Variants of a minibinder against an Hpt domain-containing protein

The target was an Hpt domain-containing protein from Chloroflexota.

Target sequence: MWMVSKEAMEEAMRVERKLADPEKREESLADIEHMIEVKQSHLWRADVGSCCGALCNLTGQIEIESGILQDAAEALKSSDAGKAASLLEDYIAFLKEHYEPERPSY

Starting binder sequence: NLGLSEEELAEVILSRIRDYLYENGMEGYVEERFSYEEIMRDIQLLIRLVQKPDSPERQLMYARIFLHNGFGVSSEDVVREILDLILRSA

In silico complex, binder last:
Amino acid sequence: MWMVSKEAMEEAMRVERKLADPEKREESLADIEHMIEVKQSHLWRADVGSCCGALCNLTGQIEIESGILQDAAEALKSSDAGKAASLLEDYIAFLKEHYEPERPSY
Amino acid sequence: NLGLSEEELAEVILSRIRDYLYENGMEGYVEERFSYEEIMRDIQLLIRLVQKPDSPERQLMYARIFLHNGFGVSSEDVVREILDLILRSA
Repeated sequence: MWMVSKEAMEEAMRVERKLADPEKREESLADIEHMIEVKQSHLWRADVGSCCGALCNLTGQIEIESGILQDAAEALKSSDAGKAASLLEDYIAFLKEHYEPERPSY
Repeated sequence: NLGLSEEELAEVILSRIRDYLYENGMEGYVEERFSYEEIMRDIQLLIRLVQKPDSPERQLMYARIFLHNGFGVSSEDVVREILDLILRSA
């Protein structure tokens, strides 16, 4: 199983919905920051093994995921909820393109 | 800004990827594995991901990983050429 999970995608969808509510934006930022921590822990574990084809691709995938989430958190810190929502939509699209079995990574 | 739509830019990028693959004996590598629509969606996603951050390091990371893992582009020069095209079109 790839480290991209259905749970990660479902959590991203929940946080995107929270961004529509101005009263929940601090909560959404904390959620995104937690998601980043989880991805960074996965990256650390992926990096301990010898690089082989599948493991190298997984590391790259996790790096993209973490980058998008960091950009979304930075947008929220700058009070740009629209940019944050757009970035979460791209994150969800990335997960769908790279999680679903019918879309090969190579 | 070149005045290209995202779709038009994606077509230019795809053309450059195909030239690279042909030059390296990998003609058909992408088309044998993916439909045209899947290819275009993935390139359009790359365009959007690269154009949002301000960090040159983040932009290069996205381009390098996407082009290598998705399309088999391993030439740093080609990655940077495509990245520059996307950024000039912003």

All structures and binding outcomes described here were computed, and none was measured.

1. The first swap, E38D, shortened Glu38 in helix 3 of the binder, a residue with no steady target contact. Judged against the starting design, the variant's predicted hold on the target was looser. It could not be placed reliably on the target, and the contacts did not explain the loss. The starting design remained the template, the best design so far and the basis for the next swap.

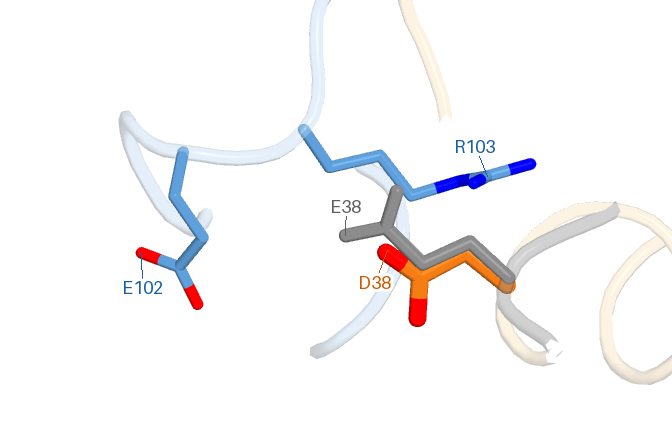
E38D overlaid on the template's pose near target Glu102 and Arg103, with the old side chain in gray, the new one in orange and target residues in blue. In every panel, a dashed line is a polar contact in that particular model; the text counts only contacts that most of the models share.

2. Y62M replaced the binder's Tyr62 in helix 4, which lay against target Ile64, Gly67 and Ile68 and hydrogen-bonded to Asp71 and the backbones of Gly67 and Ile68. Binding was expected to fall sharply, and the swap was dropped. No dependable complex emerged. Flexible methionine probably could not replace a broad ring whose hydroxyl also formed hydrogen bonds.

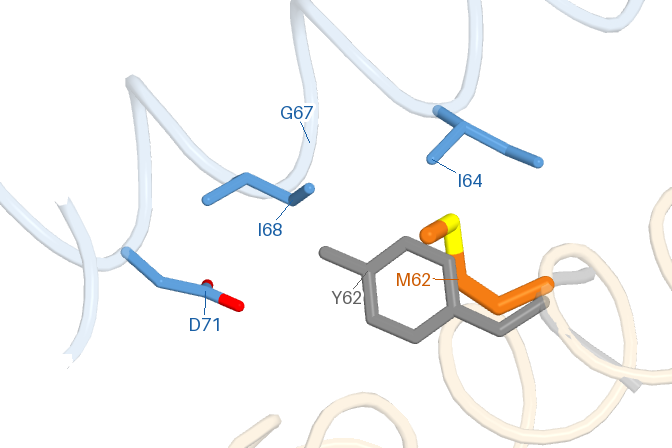
Y62M overlaid on the template's pose, with target Ile64, Gly67, Ile68 and Asp71.

3. L45V altered the binder's Leu45 in helix 3, which rested on target Asp90, Ala93 and Phe94. The predicted change in binding was a large decrease, so leucine stayed. The variant's position on the target was uncertain. Valine may have been too short to reach this patch, and its branching next to the backbone is less suited to a helix.

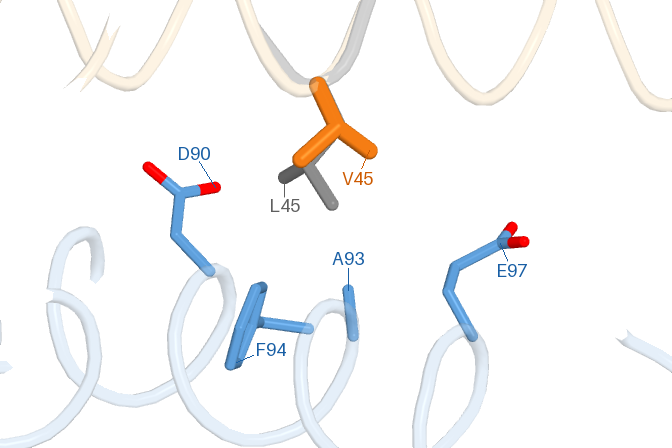
L45V overlaid on the template's pose, with target Asp90, Ala93, Phe94 and Glu97.

4. K52L removed the charge of binder Lys52 in helix 3, which touched target Ser86 and Leu87, hydrogen-bonded to Ser86 and formed a salt bridge with Asp90. The modelled hold was far looser than the template's, and lysine was retained. No clear binding arrangement was found. Leucine offers a nonpolar surface but neither polar interaction, which likely accounted for the loss.

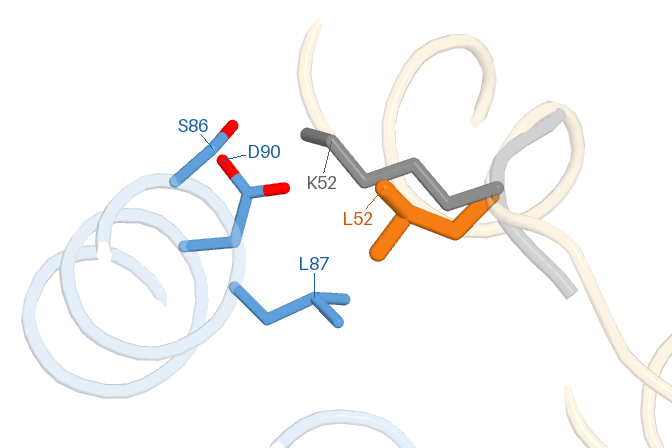
K52L overlaid on the template's pose, with target Ser86, Leu87 and Asp90.

5. D42V replaced the binder's Asp42 in helix 3, whose negative charge sat close to that of target Glu97. The model expected binding to fall steeply, and the template stood. The variant had no reliable placement. Any relief from charge repulsion was apparently outweighed, perhaps because valine is nonpolar beside a charged neighbor and only a modest helix former.

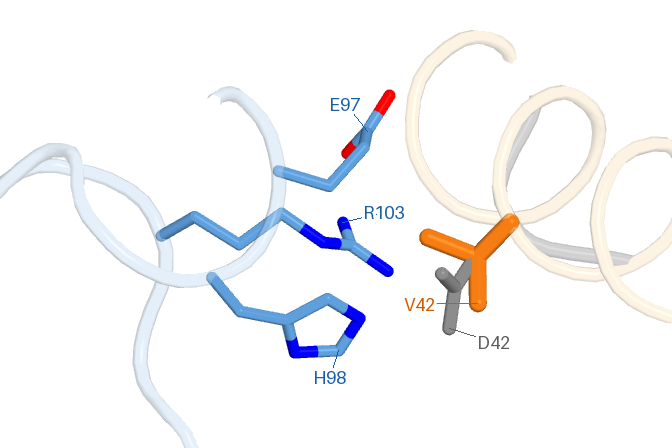
D42V overlaid on the template's pose, with target Glu97, His98 and Arg103.

6. F66E put an acid in place of binder Phe66 in helix 4, which lay against target Phe94. The computed effect was a large decrease in binding, and the swap was set aside. The complex could not be modelled with confidence. The swap probably broke a hydrophobic contact between two rings and left a charge where it would be costly to bury.

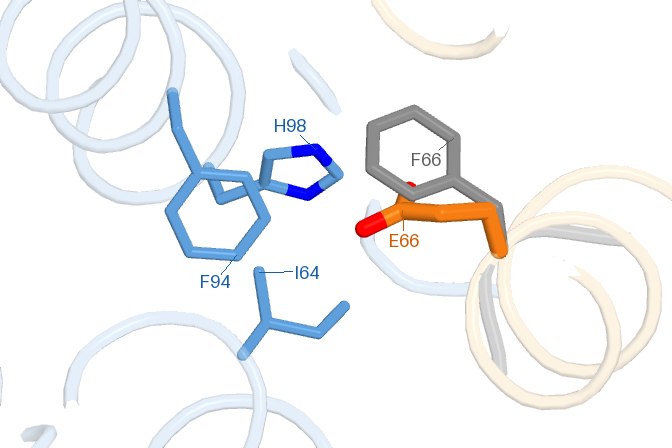
F66E overlaid on the template's pose, with target Ile64, Phe94 and His98.

7. Y29L changed the binder's Tyr29 in helix 2, which made no consistent contact with the target. Relative to the template, the predicted hold was looser, so tyrosine stayed. No trustworthy pose was obtained, and no lost contact accounted for the result, although an effect on the binder's own fold was possible.

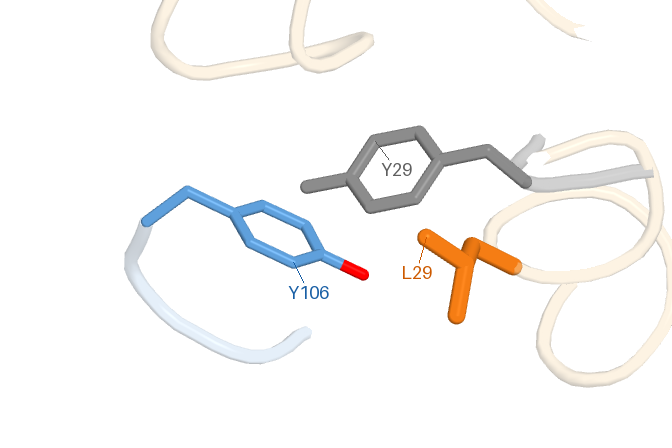
Y29L shown with target Tyr106.

8. R33F placed an aromatic ring at binder Arg33, another helix 2 residue without a steady target partner. Binding was expected to stay about level, and the template was kept. Phe33 found no partner either. Elsewhere, binder Leu45 and Arg48 lost their contacts with target Asp90, and binder Tyr62 lost its hydrogen bond to target Asp71, suggesting that these particular interactions were not essential.

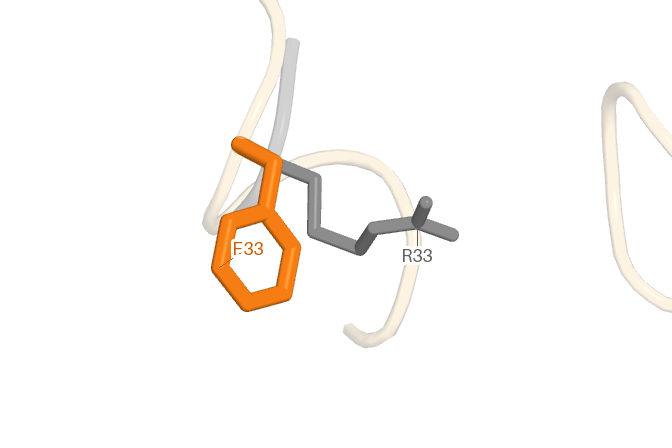
R33F with the old binder overlaid on the new pose and no target residue near enough to draw.

9. F66R introduced a positive charge at binder Phe66, the neighbor of target Phe94. The predicted change was a large decrease in binding, and phenylalanine was retained. The model settled on no convincing complex. With both charges faring poorly here, the likely cause was loss of the nonpolar ring, whatever the sign of its replacement.

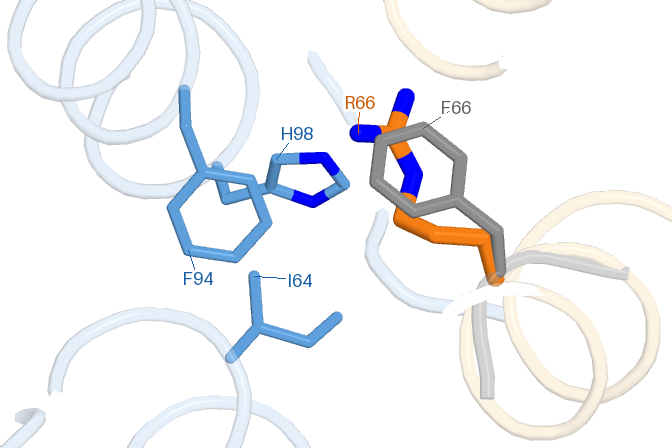
F66R overlaid on the template's pose, with target Ile64, Phe94 and His98.

10. R48V replaced the binder's Arg48 in helix 3, which formed a salt bridge with target Asp90. The variant's computed hold was far looser, leaving the template in place. Its binding geometry was unresolved. Loss of the positive charge may have contributed, but the same bridge had disappeared in round 8 at no evident cost, so valine's short reach or weaker helix preference may also have mattered.

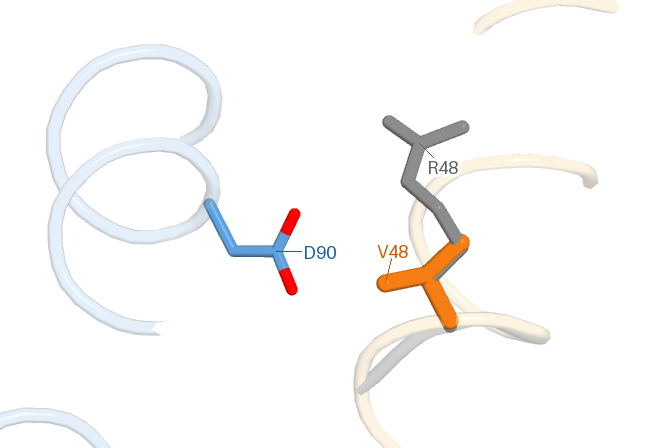
R48V overlaid on the template's pose, with target Asp90.

11. R33V put a small, branched residue at binder Arg33, which had no stable target contact. The model expected binding to remain much the same, and the swap was not adopted. Val33 likewise made no steady contact, while binder Arg48 gained packing against target Asp90. Valine was probably tolerated because this position contributed little to the interface.

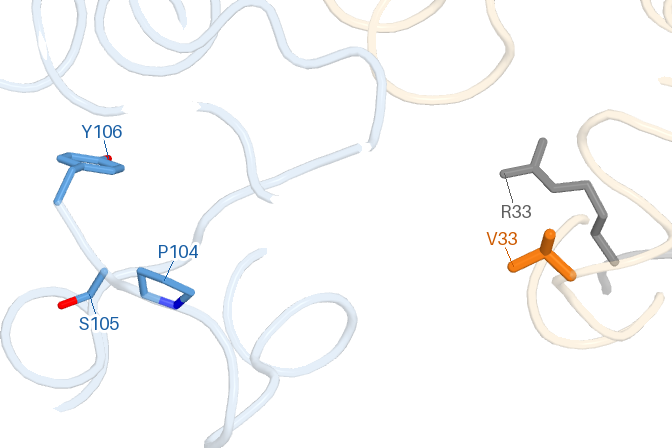
R33V shown with target Pro104, Ser105 and Tyr106.

12. I39T made the binder's Ile39 in helix 3 smaller and more polar; the isoleucine had no regular contact with the target. The modelled result was a large decrease in binding, and the swap was discarded. The variant could not be positioned with confidence. Target contacts offered no explanation, though Ile39 may have supported the binder's hydrophobic core.

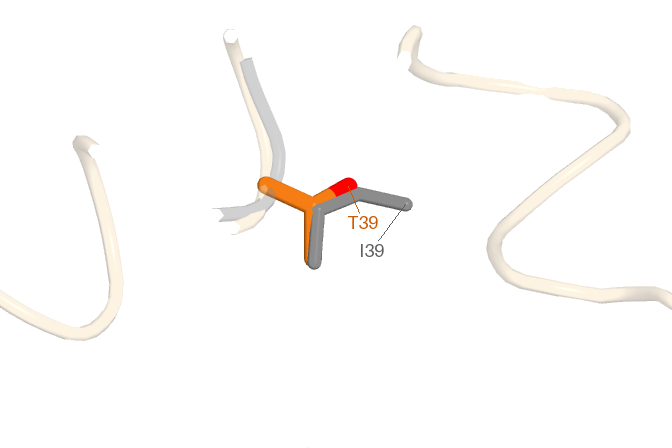
I39T overlaid on the template's pose, with no target residue near enough to draw.

13. R58V replaced the binder's Arg58 in helix 4, which lay against target Gly67, hydrogen-bonded to its backbone and to Gln70, and formed a salt bridge with Asp71. Against the template, the predicted hold was far looser, and the swap was not kept. No credible pose resulted. Valine's side chain has neither a charge nor a hydrogen-bond donor, which probably left this polar patch without a partner.

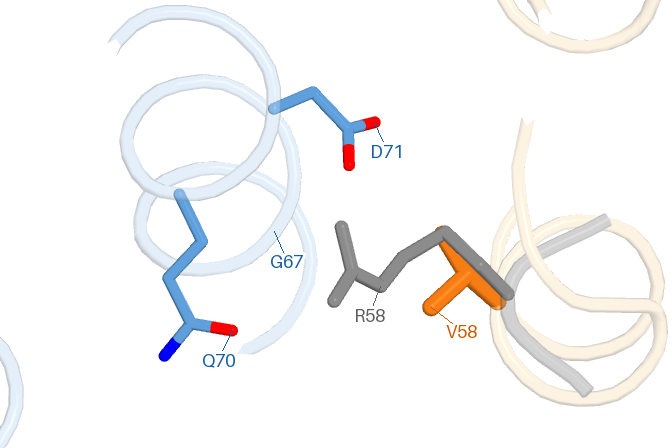
R58V overlaid on the template's pose, with target Gly67, Gln70 and Asp71.

14. R33A trimmed binder Arg33, which lacked a steady target contact, to a methyl side chain. Binding was expected to hold roughly steady, and the template did not change. Ala33 also formed no lasting contact. The similar results for phenylalanine, valine and alanine suggested that neither size nor positive charge mattered much here.

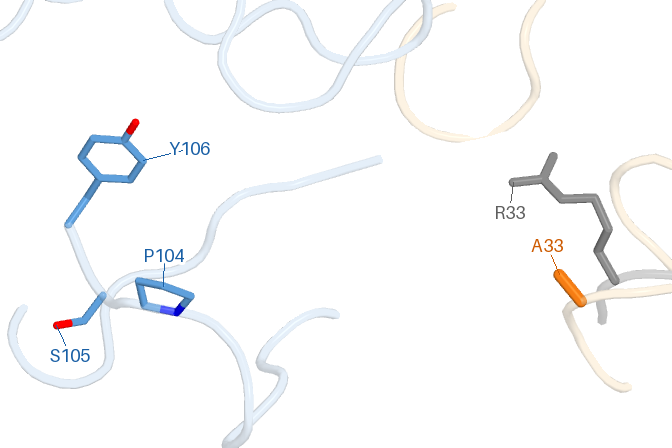
R33A shown with target Pro104, Ser105 and Tyr106.

15. R58K exchanged binder Arg58, the partner of target Gly67, Gln70 and Asp71, for lysine. The predicted change in binding was an increase, and the variant became the template. Lys58 kept the hydrogen bond to the Gly67 backbone and the salt bridge with Asp71, but gave up the Gly67 packing and the bond to Gln70. Binder Leu45 also lost contact with target Asp90, and binder Tyr62 its hydrogen bond to target Asp71. Together with R58V, this pointed to positive charge as the key feature, although the contacts did not show why lysine outranked arginine.

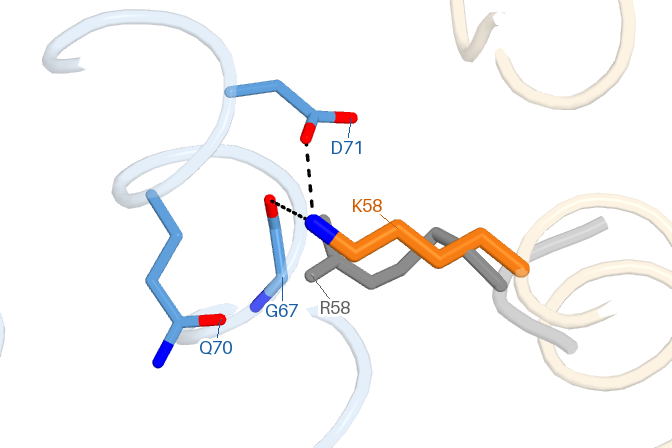
R58K shown with target Gly67, Gln70 and Asp71.

16. I65W enlarged the binder's Ile65 in helix 4, which in the new template sat against target Trp2, Gly60 and Ile64. The modelled hold was far looser than that of the template, so isoleucine stayed. No well-defined complex was obtained. The bulky indole probably did not fit the shallow space over Gly60, where the two helices came close.

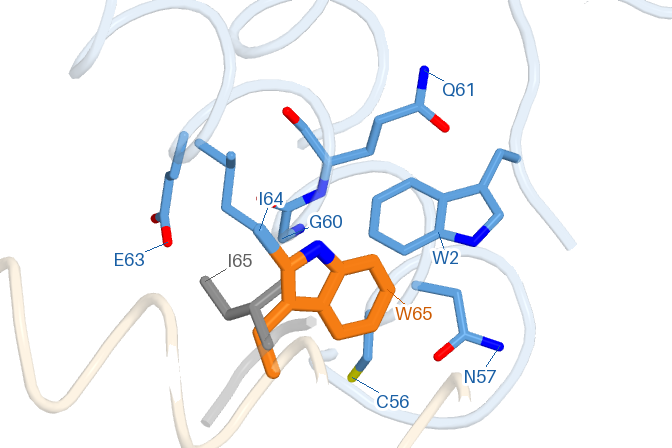
I65W shown with nearby target residues, including Trp2, Asn57, Gly60 and Ile64.

17. G70D added an acidic side chain at the binder's Gly70 in helix 4, which only grazed target Trp2. The model expected binding to rise sharply, and the swap joined R58K in the template. Asp70 hydrogen-bonded to target Trp2 and His98 and rested against Trp2. Binder Leu45, Leu49 and Phe66 gained packing with target Glu97, Phe94 and His98, respectively. In exchange, binder Lys52 lost its packing against target Ser86, and binder Asn69 its hydrogen bonds to the backbones of target Met1 and Asn57. The short carboxylate likely anchored the two target rings, both of which can donate hydrogen bonds, and replacing glycine may also have steadied the helix.

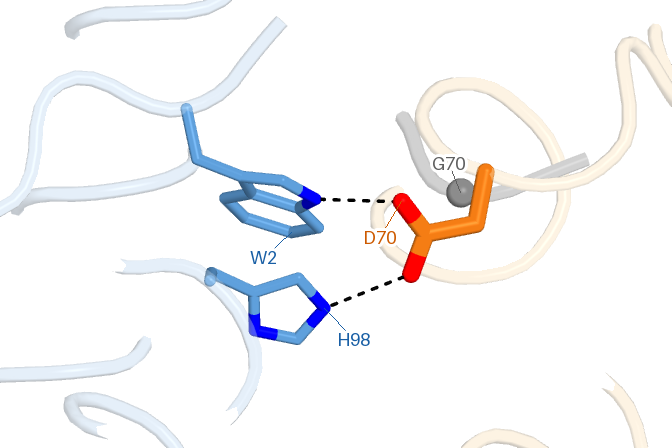
G70D shown with target Trp2 and His98.

18. D70W substituted tryptophan for binder Asp70, the hydrogen-bond partner of target Trp2 and His98. The computed change in binding was a large decrease, and aspartate was retained. Trp70 lay against target Phe94, His98 and Tyr106 and hydrogen-bonded to His98, but did not engage Trp2. Binder Leu49 traded target Phe94 for Asp90, while binder Tyr62 and Ile65 lost packing with target Ile68 and Trp2, respectively. The large ring seemed to win its own contacts at the expense of the Trp2 link and the surrounding fit.

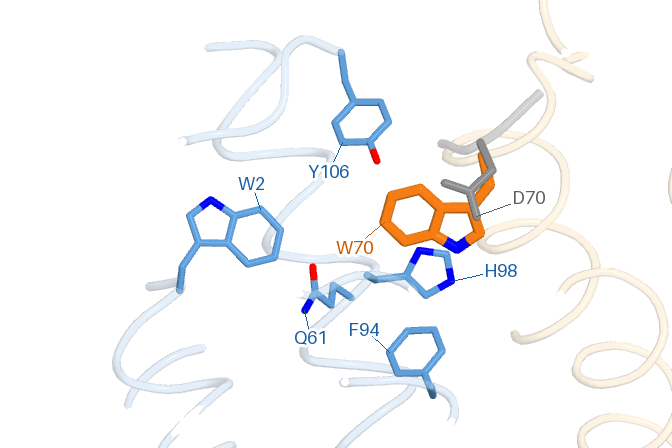
D70W shown with target Trp2, Gln61, Phe94, His98 and Tyr106.

19. D42R reversed the charge of binder Asp42, which still sat near target Glu97 and in this template also hydrogen-bonded to target His98. Judged against the template, the predicted hold was firmer, and the swap was carried forward. Arg42 formed a salt bridge with Glu97, lay along it and hydrogen-bonded to its backbone. The bond to His98 was gone, binder Leu45 no longer touched Glu97, and binder Glu38 now brought its own negative charge close to that residue. Turning a repulsion into an attraction probably outweighed these costs, a benefit that valine could not have supplied in round 5.

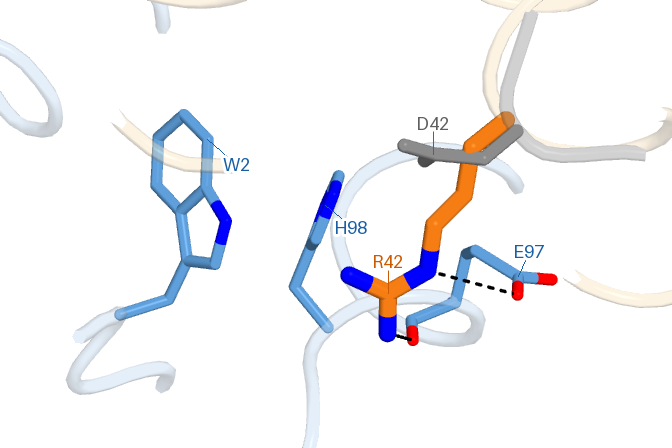
D42R shown with target Trp2, Glu97 and His98.

The best-ranked design of the series carried R58K, G70D and D42R. Its predicted binding was far better than that of the starting design, and its interface was modelled with confidence.

Final binder sequence: NLGLSEEELAEVILSRIRDYLYENGMEGYVEERFSYEEIMRRIQLLIRLVQKPDSPEKQLMYARIFLHNDFGVSSEDVVREILDLILRSA

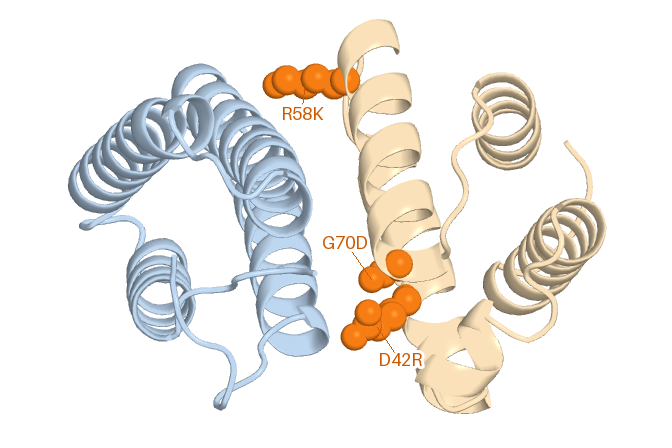
The whole final complex, with the target in pale blue, the binder in pale orange and the side chains that differ from the start as orange spheres.

Overall, the predictions favored a binder whose helices 3 and 4 presented a nonpolar center bordered by complementary charges. In the center, binder Leu45, Leu49 and Phe66 gathered around target Phe94, while binder Tyr62 and Ile65 covered target Gly60, Ile64, Gly67 and Ile68. Leucine was preferred to valine at position 45, tyrosine to methionine at 62, isoleucine to tryptophan at 65, and phenylalanine to either charge at 66. Binder Arg41, Leu49, Met61 and Asn69 also touched the target but were never varied, so their preferences remained open.

Around that center, the predictions favored long, positive side chains facing the target's acids: binder Arg42 at target Glu97, binder Arg48 and Lys52 at target Asp90, and binder Lys58 at target Asp71. Binder position 70 did best with aspartate, a short hydrogen-bond acceptor that reached both target Trp2 and His98. Position 33 tolerated every replacement tried, whereas binder Tyr29, Glu38 and Ile39 were better retained despite having no steady target contact at the start. The predictions argued against replacing the charged interface residues with valine or leucine, placing a charge against target Phe94, and putting tryptophan at binder position 65 or 70.